# Mutating a minibinder against a recombinase zinc beta ribbon protein

The target is a recombinase zinc beta ribbon domain-containing protein from Lachnospiraceae.

Target sequence: MTDGLMFPKTMGMKKKKRQKHPKPIVATEPGICYLCARDEGNYTYQCTECHHVVFGGGGRKRSEGAGIKVYLCRRHHKEGKDAVHNCRATRERLCAYLQEAYEQDHTREEWMNIAYKNYL

Starting binder sequence: QPEQEEEDLRDYQLYMRAFNMRAIARKIMFGAQRDPGIDPRQARRLARLYHDLTDILDDMMAEALDRYKRRQ

In silico complex, binder last:
């Protein structure tokens, strides 16, 4: 008779049925805010949302297609004074981070075709 | 039922190996993010590989658990 085996789970595990999307180009996953982790060294699990980094018309689609996306906590996404939606400096810093990662394998011109601005 | 117990333990072991590998890979990926001694290009490669690896490991874990549940 098999004992009651424990099958542990962790934050960020995919559901049995999932849609395939382009992968992020940076170290990010659900539950860990990219800016908390990178800027503050804080890897505490939090409620997070996927944020497509390039703003403007069509920016979400272009960000998704190139994996230019991160998970952000509420404070950094929409609700804090330093959130990307409330703070230009935060938006530009985040765009610079993603541009730096993107240009490791792509040209400045390719970045400009996605973001329409140079943040480096 | 010794045959069923062998299959259950096999699926459990597969699940646990995948679960543990996932946890180690996550720690390595995030550890590289802020480590000044790691080449940024290498850290980016790690992030890409981590995302692909966890897709595979999560599928393997789901399948192993599903097989276990169907035998119960």

Every structure and effect described here is a computed prediction, and none rests on a binding measurement.

## Arg34 to Glu

The first mutant changes Arg34, in the binder's first helix, to Glu. The arginine hydrogen-bonds to the backbone of target Arg38 and lies against target Gly41 and Tyr43.

The mutation is predicted to be very damaging, so the starting design remains the parent sequence, on which the next mutant is built. No reliable bound arrangement emerges. A likely reason is that glutamate, shorter and negatively charged, cannot donate a hydrogen bond to a backbone carbonyl as arginine can.

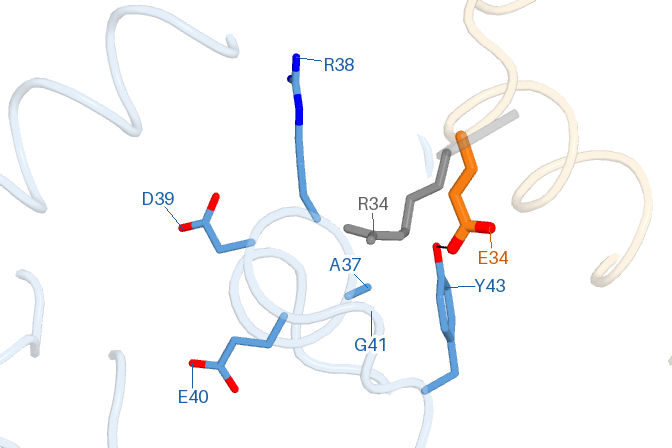
Binder Arg34 to Glu near target Arg38, Gly41 and Tyr43, with the old side chain gray, the new one orange and target residues blue. Each close-up shows one of several predicted models, with close polar atoms joined by dashes; a bond that most other predictions lack is treated as absent in the text.

## Tyr12 to Ile

Binder Tyr12, also in the first helix, becomes Ile. The tyrosine touches target Leu5 and Phe7 and hydrogen-bonds to the backbone of target Met6.

Predicted affinity increases, and this mutant becomes the parent sequence. Ile12 has no steady contact in this model, but the binder shifts: it lets go of target Thr2, while its Arg34 meets target Arg38 and its Pro40 meets target Glu100 and Gln104. The benefit may therefore come from how the whole binder sits.

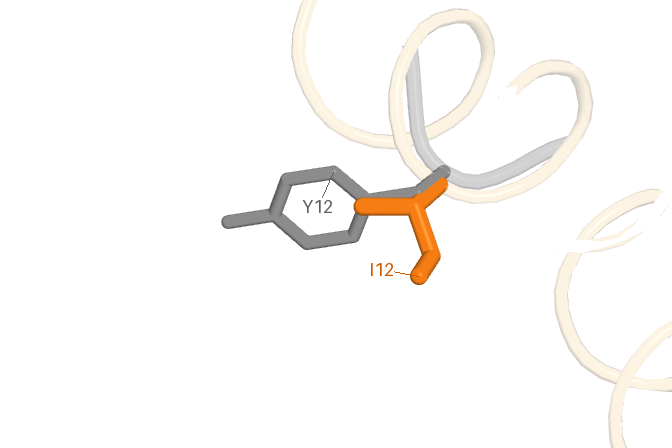
Binder Tyr12 to Ile, with the old binder laid onto the new pose.

## Met29 to Ala and Gln33 to Glu

Two first-helix mutations come together, Met29 to Ala and Gln33 to Glu. Met29 only grazes target Ala27, while Gln33 rests on that residue and hydrogen-bonds to its backbone.

The pair is predicted to be helpful, and both are carried forward. Ala29 still grazes target Ala27. Glu33 keeps the glutamine's contacts, adds packing against target Val26 and Arg38, and bonds to Arg38 through its own backbone. An acid near that arginine is plausibly favorable, although neither mutation is tested alone.

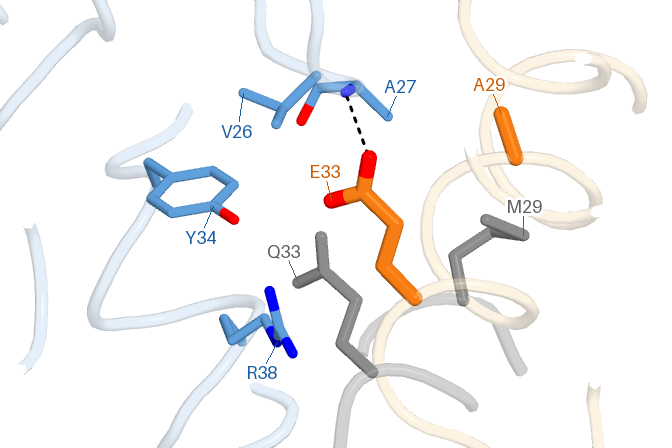
Binder Gln33 to Glu and Met29 to Ala, with target Val26, Ala27, Tyr34 and Arg38.

## His51 to Tyr

In the binder's second helix, His51 changes to Tyr. The histidine sits against target Lys23 and Pro24 and hydrogen-bonds to the target backbone at Pro24 and Val26.

Predicted affinity decreases sharply, and the mutant is dropped. The binder can no longer be placed with confidence. Histidine's compact ring can both donate and accept hydrogen bonds, and the longer tyrosine probably cannot match that geometry.

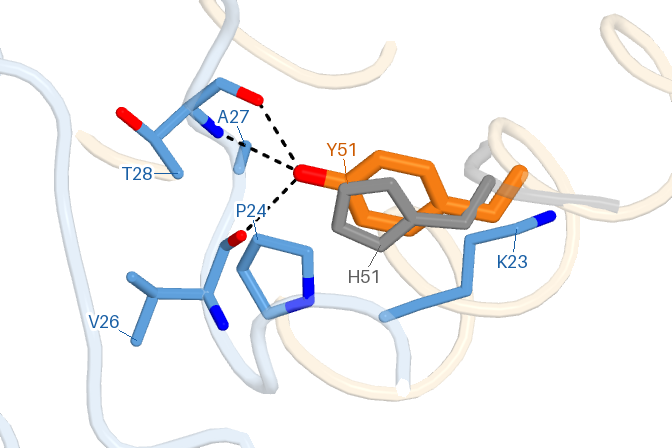
Binder His51 to Tyr beside target Lys23, Pro24 and Val26.

## Gln1 to Asn

Gln1, in the loop that begins the binder, becomes Asn. The glutamine has no lasting contact with the target.

The mutation is predicted to be harmless but brings no clear gain, so the parent sequence stays. Asn1 finds no partner either, as might be expected of a conservative swap outside the interface.

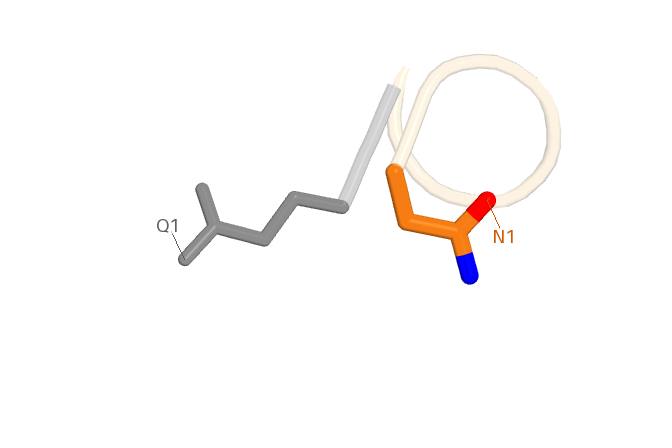
Binder Gln1 to Asn, with the old binder overlaid on the new pose.

## Gln1 to Tyr and Phe30 to His

This mutant combines Gln1 to Tyr with Phe30 to His. Gln1 is unengaged, whereas Phe30, in the first helix, nestles among target Ala27, Thr28, Ile32, Ala37 and Tyr43.

The combination is expected to reduce affinity greatly and is discarded. Tyr1 makes no steady contact. His30 bonds to the backbone of target Ala27 but loses target Thr28 and Ile32. A smaller, polar ring in this largely hydrophobic patch is the likelier cause.

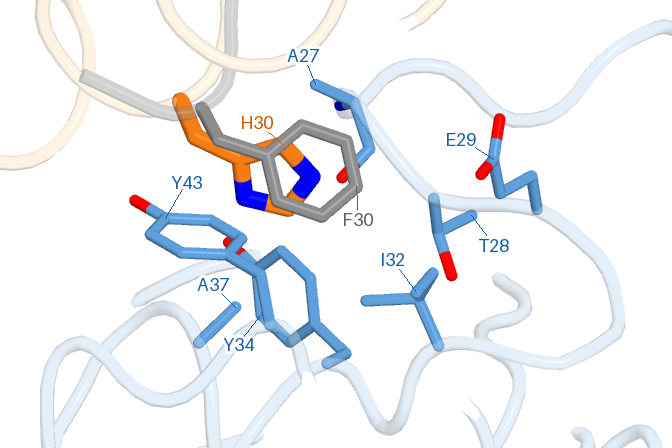
Binder Phe30 to His among target Ala27, Thr28, Ile32, Ala37 and Tyr43.

## Glu5 to Trp

Binder Glu5, early in the first helix, changes to Trp. In the parent sequence it has no stable target partner.

The mutation is predicted to be harmful, so Glu5 stays. Trp5 has no partner either. Elsewhere some contacts form and others lapse, including that of binder Phe30 with target Ala37, but they offer no clear explanation.

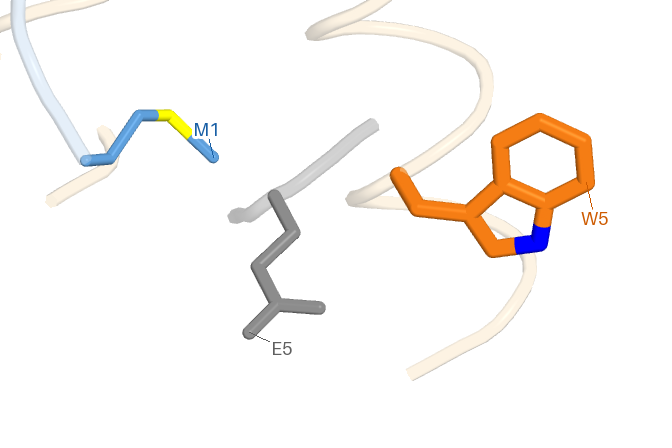
Binder Glu5 to Trp near target Met1.

## Ile12 to Tyr and Arg34 to Gln

Here Ile12 reverts to Tyr and Arg34 becomes Gln. In the current parent sequence, Ile12 touches target Met6 and Phe7. Arg34 bonds to the target backbone at Ala37 and Arg38 and leans on Arg38 and Gly41.

Predicted affinity decreases steeply, and neither mutation is kept. Tyr12 regains its original contacts, while Gln34 bonds to target Ala37 and Tyr43 but loses Arg38. Undoing a helpful mutation and shortening residue 34 may both contribute.

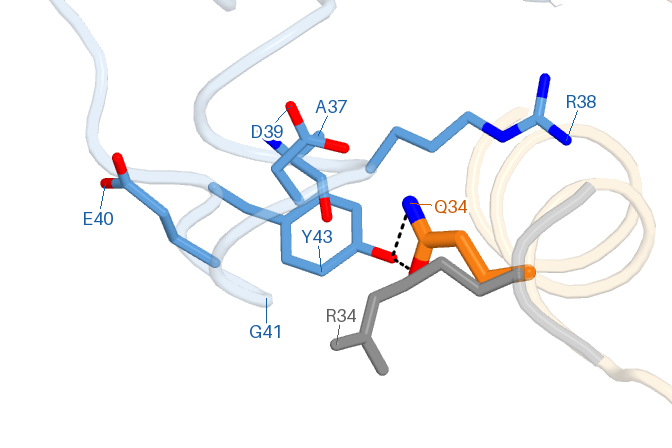
Binder Arg34 to Gln, with target Ala37, Arg38, Gly41 and Tyr43.

## Phe30 to His and Tyr50 to Ile

Phe30 to His is now paired with Tyr50 to Ile. Phe30 fills the patch around target Ile32 and Tyr43, and Tyr50, in the second helix, hydrogen-bonds to target Glu29.

This pair is predicted to be severely damaging and is set aside, with no dependable model of the complex. Isoleucine has no hydroxyl to offer target Glu29, which may compound poorer packing at binder position 30.

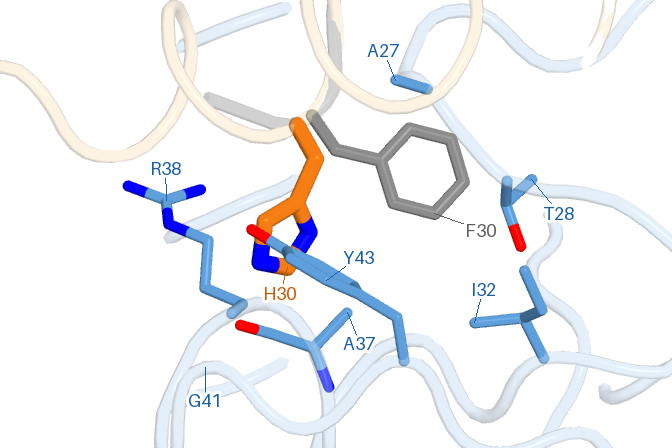
Binder Phe30 to His, laid onto the earlier design's pose, with target Ala27, Ile32, Ala37 and Tyr43.

## Glu5 to Met and Phe30 to His

The next mutant joins Glu5 to Met with Phe30 to His. Glu5 has no steady contact, while Phe30 spans the target's Ala27, Thr28, Ile32, Ala37 and Tyr43.

The mutations are predicted to be very harmful, leaving the parent sequence unchanged. Met5 merely brushes target Met1. His30 bonds to the backbone of target Ala27 and packs against only Ala27 and Tyr43. Histidine here has now fared badly with three different companions, which points to it as the shared cause.

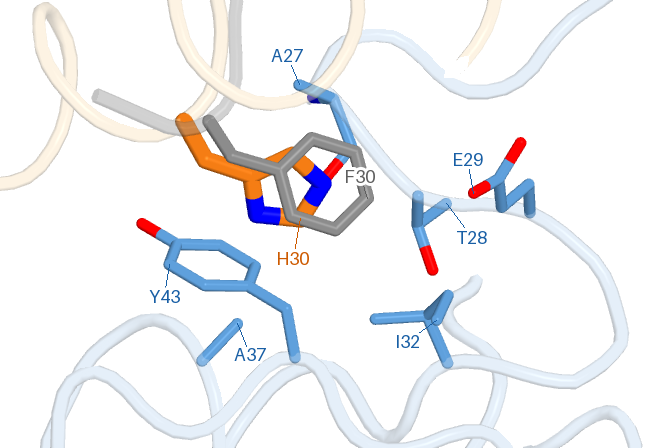
Binder Phe30 to His beside target Ala27, Thr28, Ile32 and Tyr43.

## Asp8 to Ser and Phe30 to Asn

Asp8 to Ser accompanies Phe30 to Asn, both in the first helix. Asp8 no longer holds the target, and Phe30 occupies its hydrophobic patch.

A large decrease in affinity is predicted, and the mutant is rejected. It has no convincing bound position. Asparagine is small and polar, so lost nonpolar packing at position 30 is again the probable explanation.

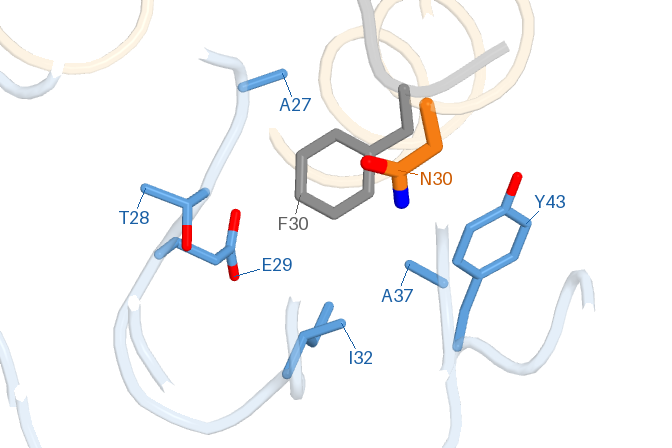
Binder Phe30 to Asn, placed on the earlier design's pose, with target Ala27, Ile32, Ala37 and Tyr43.

## Asp11 to Arg and Tyr15 to Ile

In the same helix, Asp11 becomes Arg and Tyr15 becomes Ile. Asp11 lacks a steady partner, while Tyr15 lies against target Phe7 and Pro8.

Together they are expected to reduce affinity substantially, and neither is retained. Neither new side chain holds the target, and the binder shifts. Aromatic rings pack well against proline and phenylalanine, so losing Tyr15 may remove an anchor, though the charge reversal could also matter.

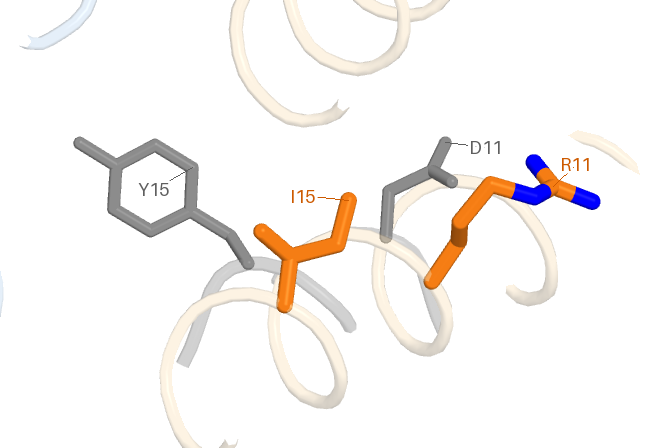
Binder Tyr15 to Ile and Asp11 to Arg, with the old binder superimposed on the new pose.

## Arg22 to Lys

Binder Arg22, which forms a salt bridge from the first helix to target Glu29, changes to Lys.

Predicted affinity decreases, so the arginine stays. Lys22 keeps the positive charge but makes no persistent contact. The bridge seems to need arginine's longer reach or its broad, hydrogen-bonding tip.

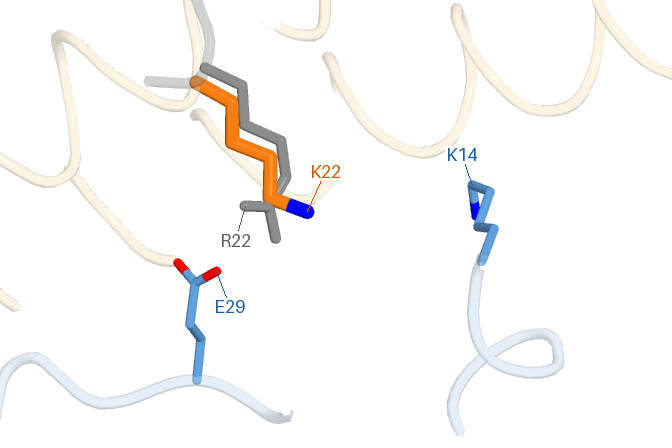
Binder Arg22 to Lys, with target Lys14 and Glu29.

## Arg22 to Lys and Tyr50 to Lys

Arg22 to Lys returns alongside Tyr50 to Lys. Both original residues engage target Glu29, one by a salt bridge and the other by a hydrogen bond.

The double mutation is predicted to be highly damaging and is not adopted. Neither lysine settles on the target, and the binder docks differently. Removing two partners of Glu29 probably costs more than removing one, and positive charge alone appears not to replace them.

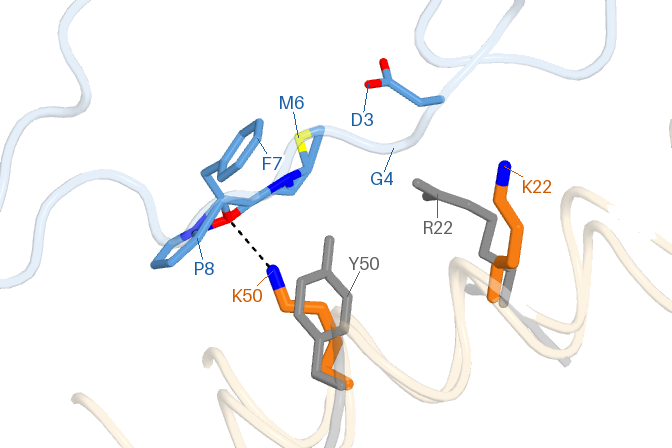
Binder Tyr50 to Lys and Arg22 to Lys, with the old binder laid onto the new pose, near target Asp3, Met6, Phe7 and Pro8.

## Leu65 to Ala and Asp66 to Glu

Late in the second helix, Leu65 becomes Ala and Asp66 becomes Glu. The leucine touches target Phe7, and the aspartate has no regular contact.

The pair is predicted to be tolerated, with affinity about level, and the parent sequence is retained. Ala65 and Glu66 only skim target Met11 and Lys14, respectively. The leucine's contact thus seems to contribute little.

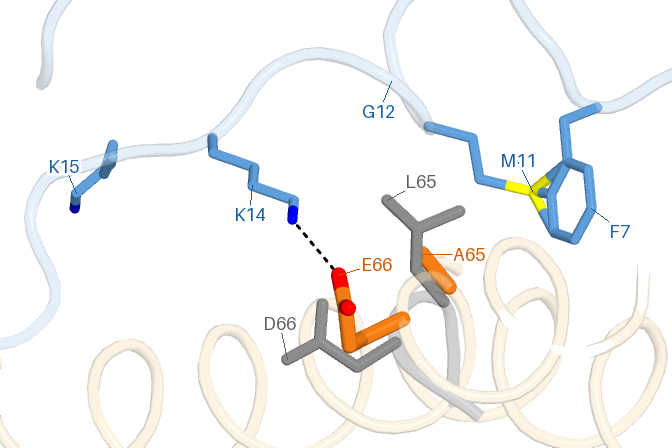
Binder Leu65 to Ala and Asp66 to Glu, with target Phe7, Met11 and Lys14.

## Arg44 to Tyr and Tyr68 to Ser

This mutant carries Arg44 to Tyr and Tyr68 to Ser in the second helix. Arg44 touches target Ile25, Ala101 and Gln104, bonds to the Ile25 backbone and forms a salt bridge with target Asp105. Tyr68 rests on target Phe7.

The combination is predicted to be advantageous and becomes the parent sequence. Tyr44 lies along target Ala101, Gln104 and Asp105 and hydrogen-bonds to Asp105, while Ser68 scarcely reaches target Phe7. A flat ring with a hydroxyl may suit this target helix, but the two mutations' effects are not separated.

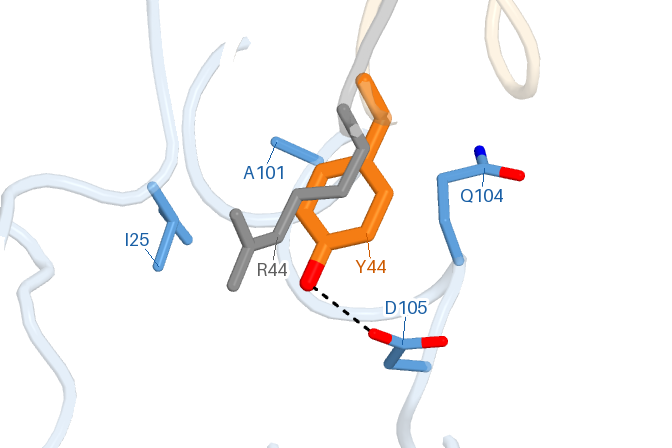
Binder Arg44 to Tyr beside target Ile25, Ala101, Gln104 and Asp105.

## Tyr44 to Arg and His51 to Asp

Tyr44 reverts to Arg while His51 becomes Asp. Tyr44 covers the target helix around Gln104, and His51 bonds to the target backbone at Pro24 and Val26.

Predicted affinity decreases drastically, and the mutant is dropped without a trustworthy bound structure. Earlier designs docked with Arg44, so suspicion falls on Asp51, which lacks histidine's ring and its ability to donate a side-chain hydrogen bond.

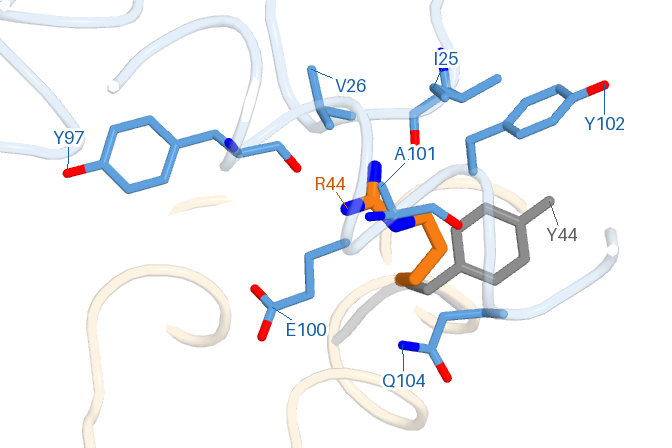
Binder Tyr44 to Arg, laid onto the earlier design's pose, with target Ile25, Glu100, Ala101 and Gln104.

## Tyr44 to Gln and Leu65 to Tyr

Tyr44 to Gln comes with Leu65 to Tyr. Tyr44 contacts target Ala101, Gln104 and Asp105, and Leu65 contacts target Phe7.

These mutations are expected to reduce affinity and are not kept. Gln44 retains target Ala101 and Gln104 but loses Asp105. Tyr65 still touches target Phe7 and adds a hydrogen bond to target Asp3. The loss at position 44 may outweigh any gain at 65.

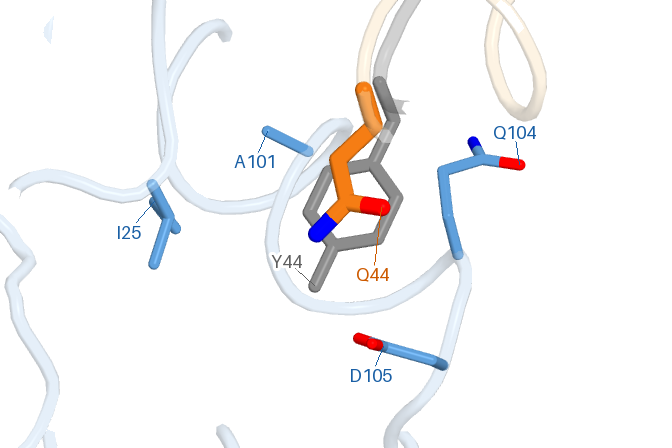
Binder Tyr44 to Gln, with target Ala101, Gln104 and Asp105.

## Arg34 to Ile and Tyr44 to Arg

Arg34 to Ile is combined with Tyr44 to Arg. Arg34 bonds to the backbone of target Arg38 and touches target Gly41, while Tyr44 packs along the target helix and bonds to its Asp105.

The pair is predicted to be strongly harmful, so the parent sequence stands. Ile34 touches target Arg38 without a hydrogen bond. Arg44 bonds to the target backbone at Ile25 and Ala101 but misses Asp105. Both mutations may contribute, and the result fits the poor showing of every other mutant lacking Arg34.

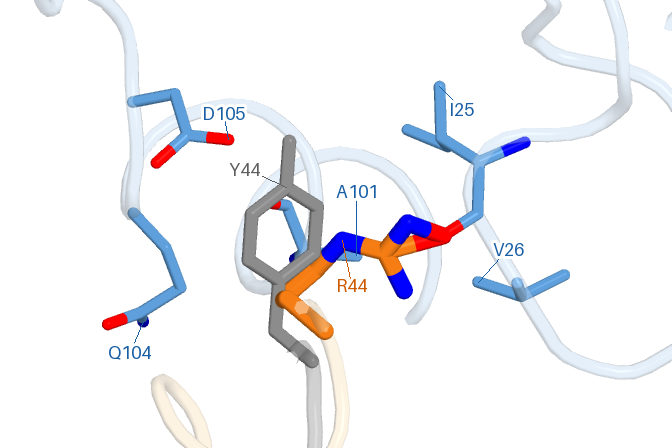
Binder Tyr44 to Arg near target Ile25, Ala101, Gln104 and Asp105.

## The resulting design

The best design overall carries Tyr12 to Ile, Met29 to Ala, Gln33 to Glu, Arg44 to Tyr and Tyr68 to Ser. Together they are expected to enhance affinity greatly over the start, and the interface is modelled with confidence.

Final binder sequence: QPEQEEEDLRDIQLYMRAFNMRAIARKIAFGAERDPGIDPRQAYRLARLYHDLTDILDDMMAEALDRSKRRQ

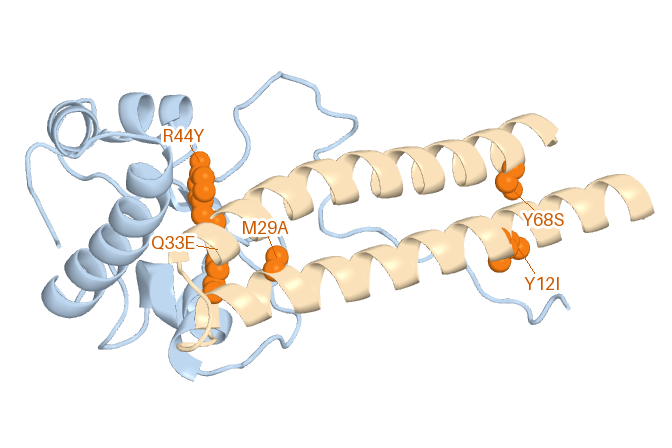
The whole final complex, with the target pale blue, the binder pale orange and side chains that differ from the start as orange spheres.

## What this target wants from a binder

The predictions favor a binder centered on the target's stretch from Lys23 to Tyr43. Three binder residues appear to carry this interface: Phe30 supplies a nonpolar ring for the patch around target Ile32, while Arg34 and His51 hydrogen-bond to the target backbone. Binder Arg22 and Tyr50 support them by engaging target Glu29, as does the untested Arg26.

Around this center, the predictions favor Ile over Tyr at binder position 12. On the less direct evidence of paired mutations, they also favor Glu33 beside target Arg38, Tyr44 against the target helix bearing Asp105, and an aromatic Tyr15 on target Phe7 and Pro8. Binder positions 1, 29, 65, 66 and 68 seem more permissive.

The models argue against polar replacements for Phe30, shorter or acidic ones for Arg34, Tyr or Asp in place of His51, and lysine as a partner for target Glu29. They also disfavor Trp at binder position 5, so even a residue without steady contacts is not always free to change.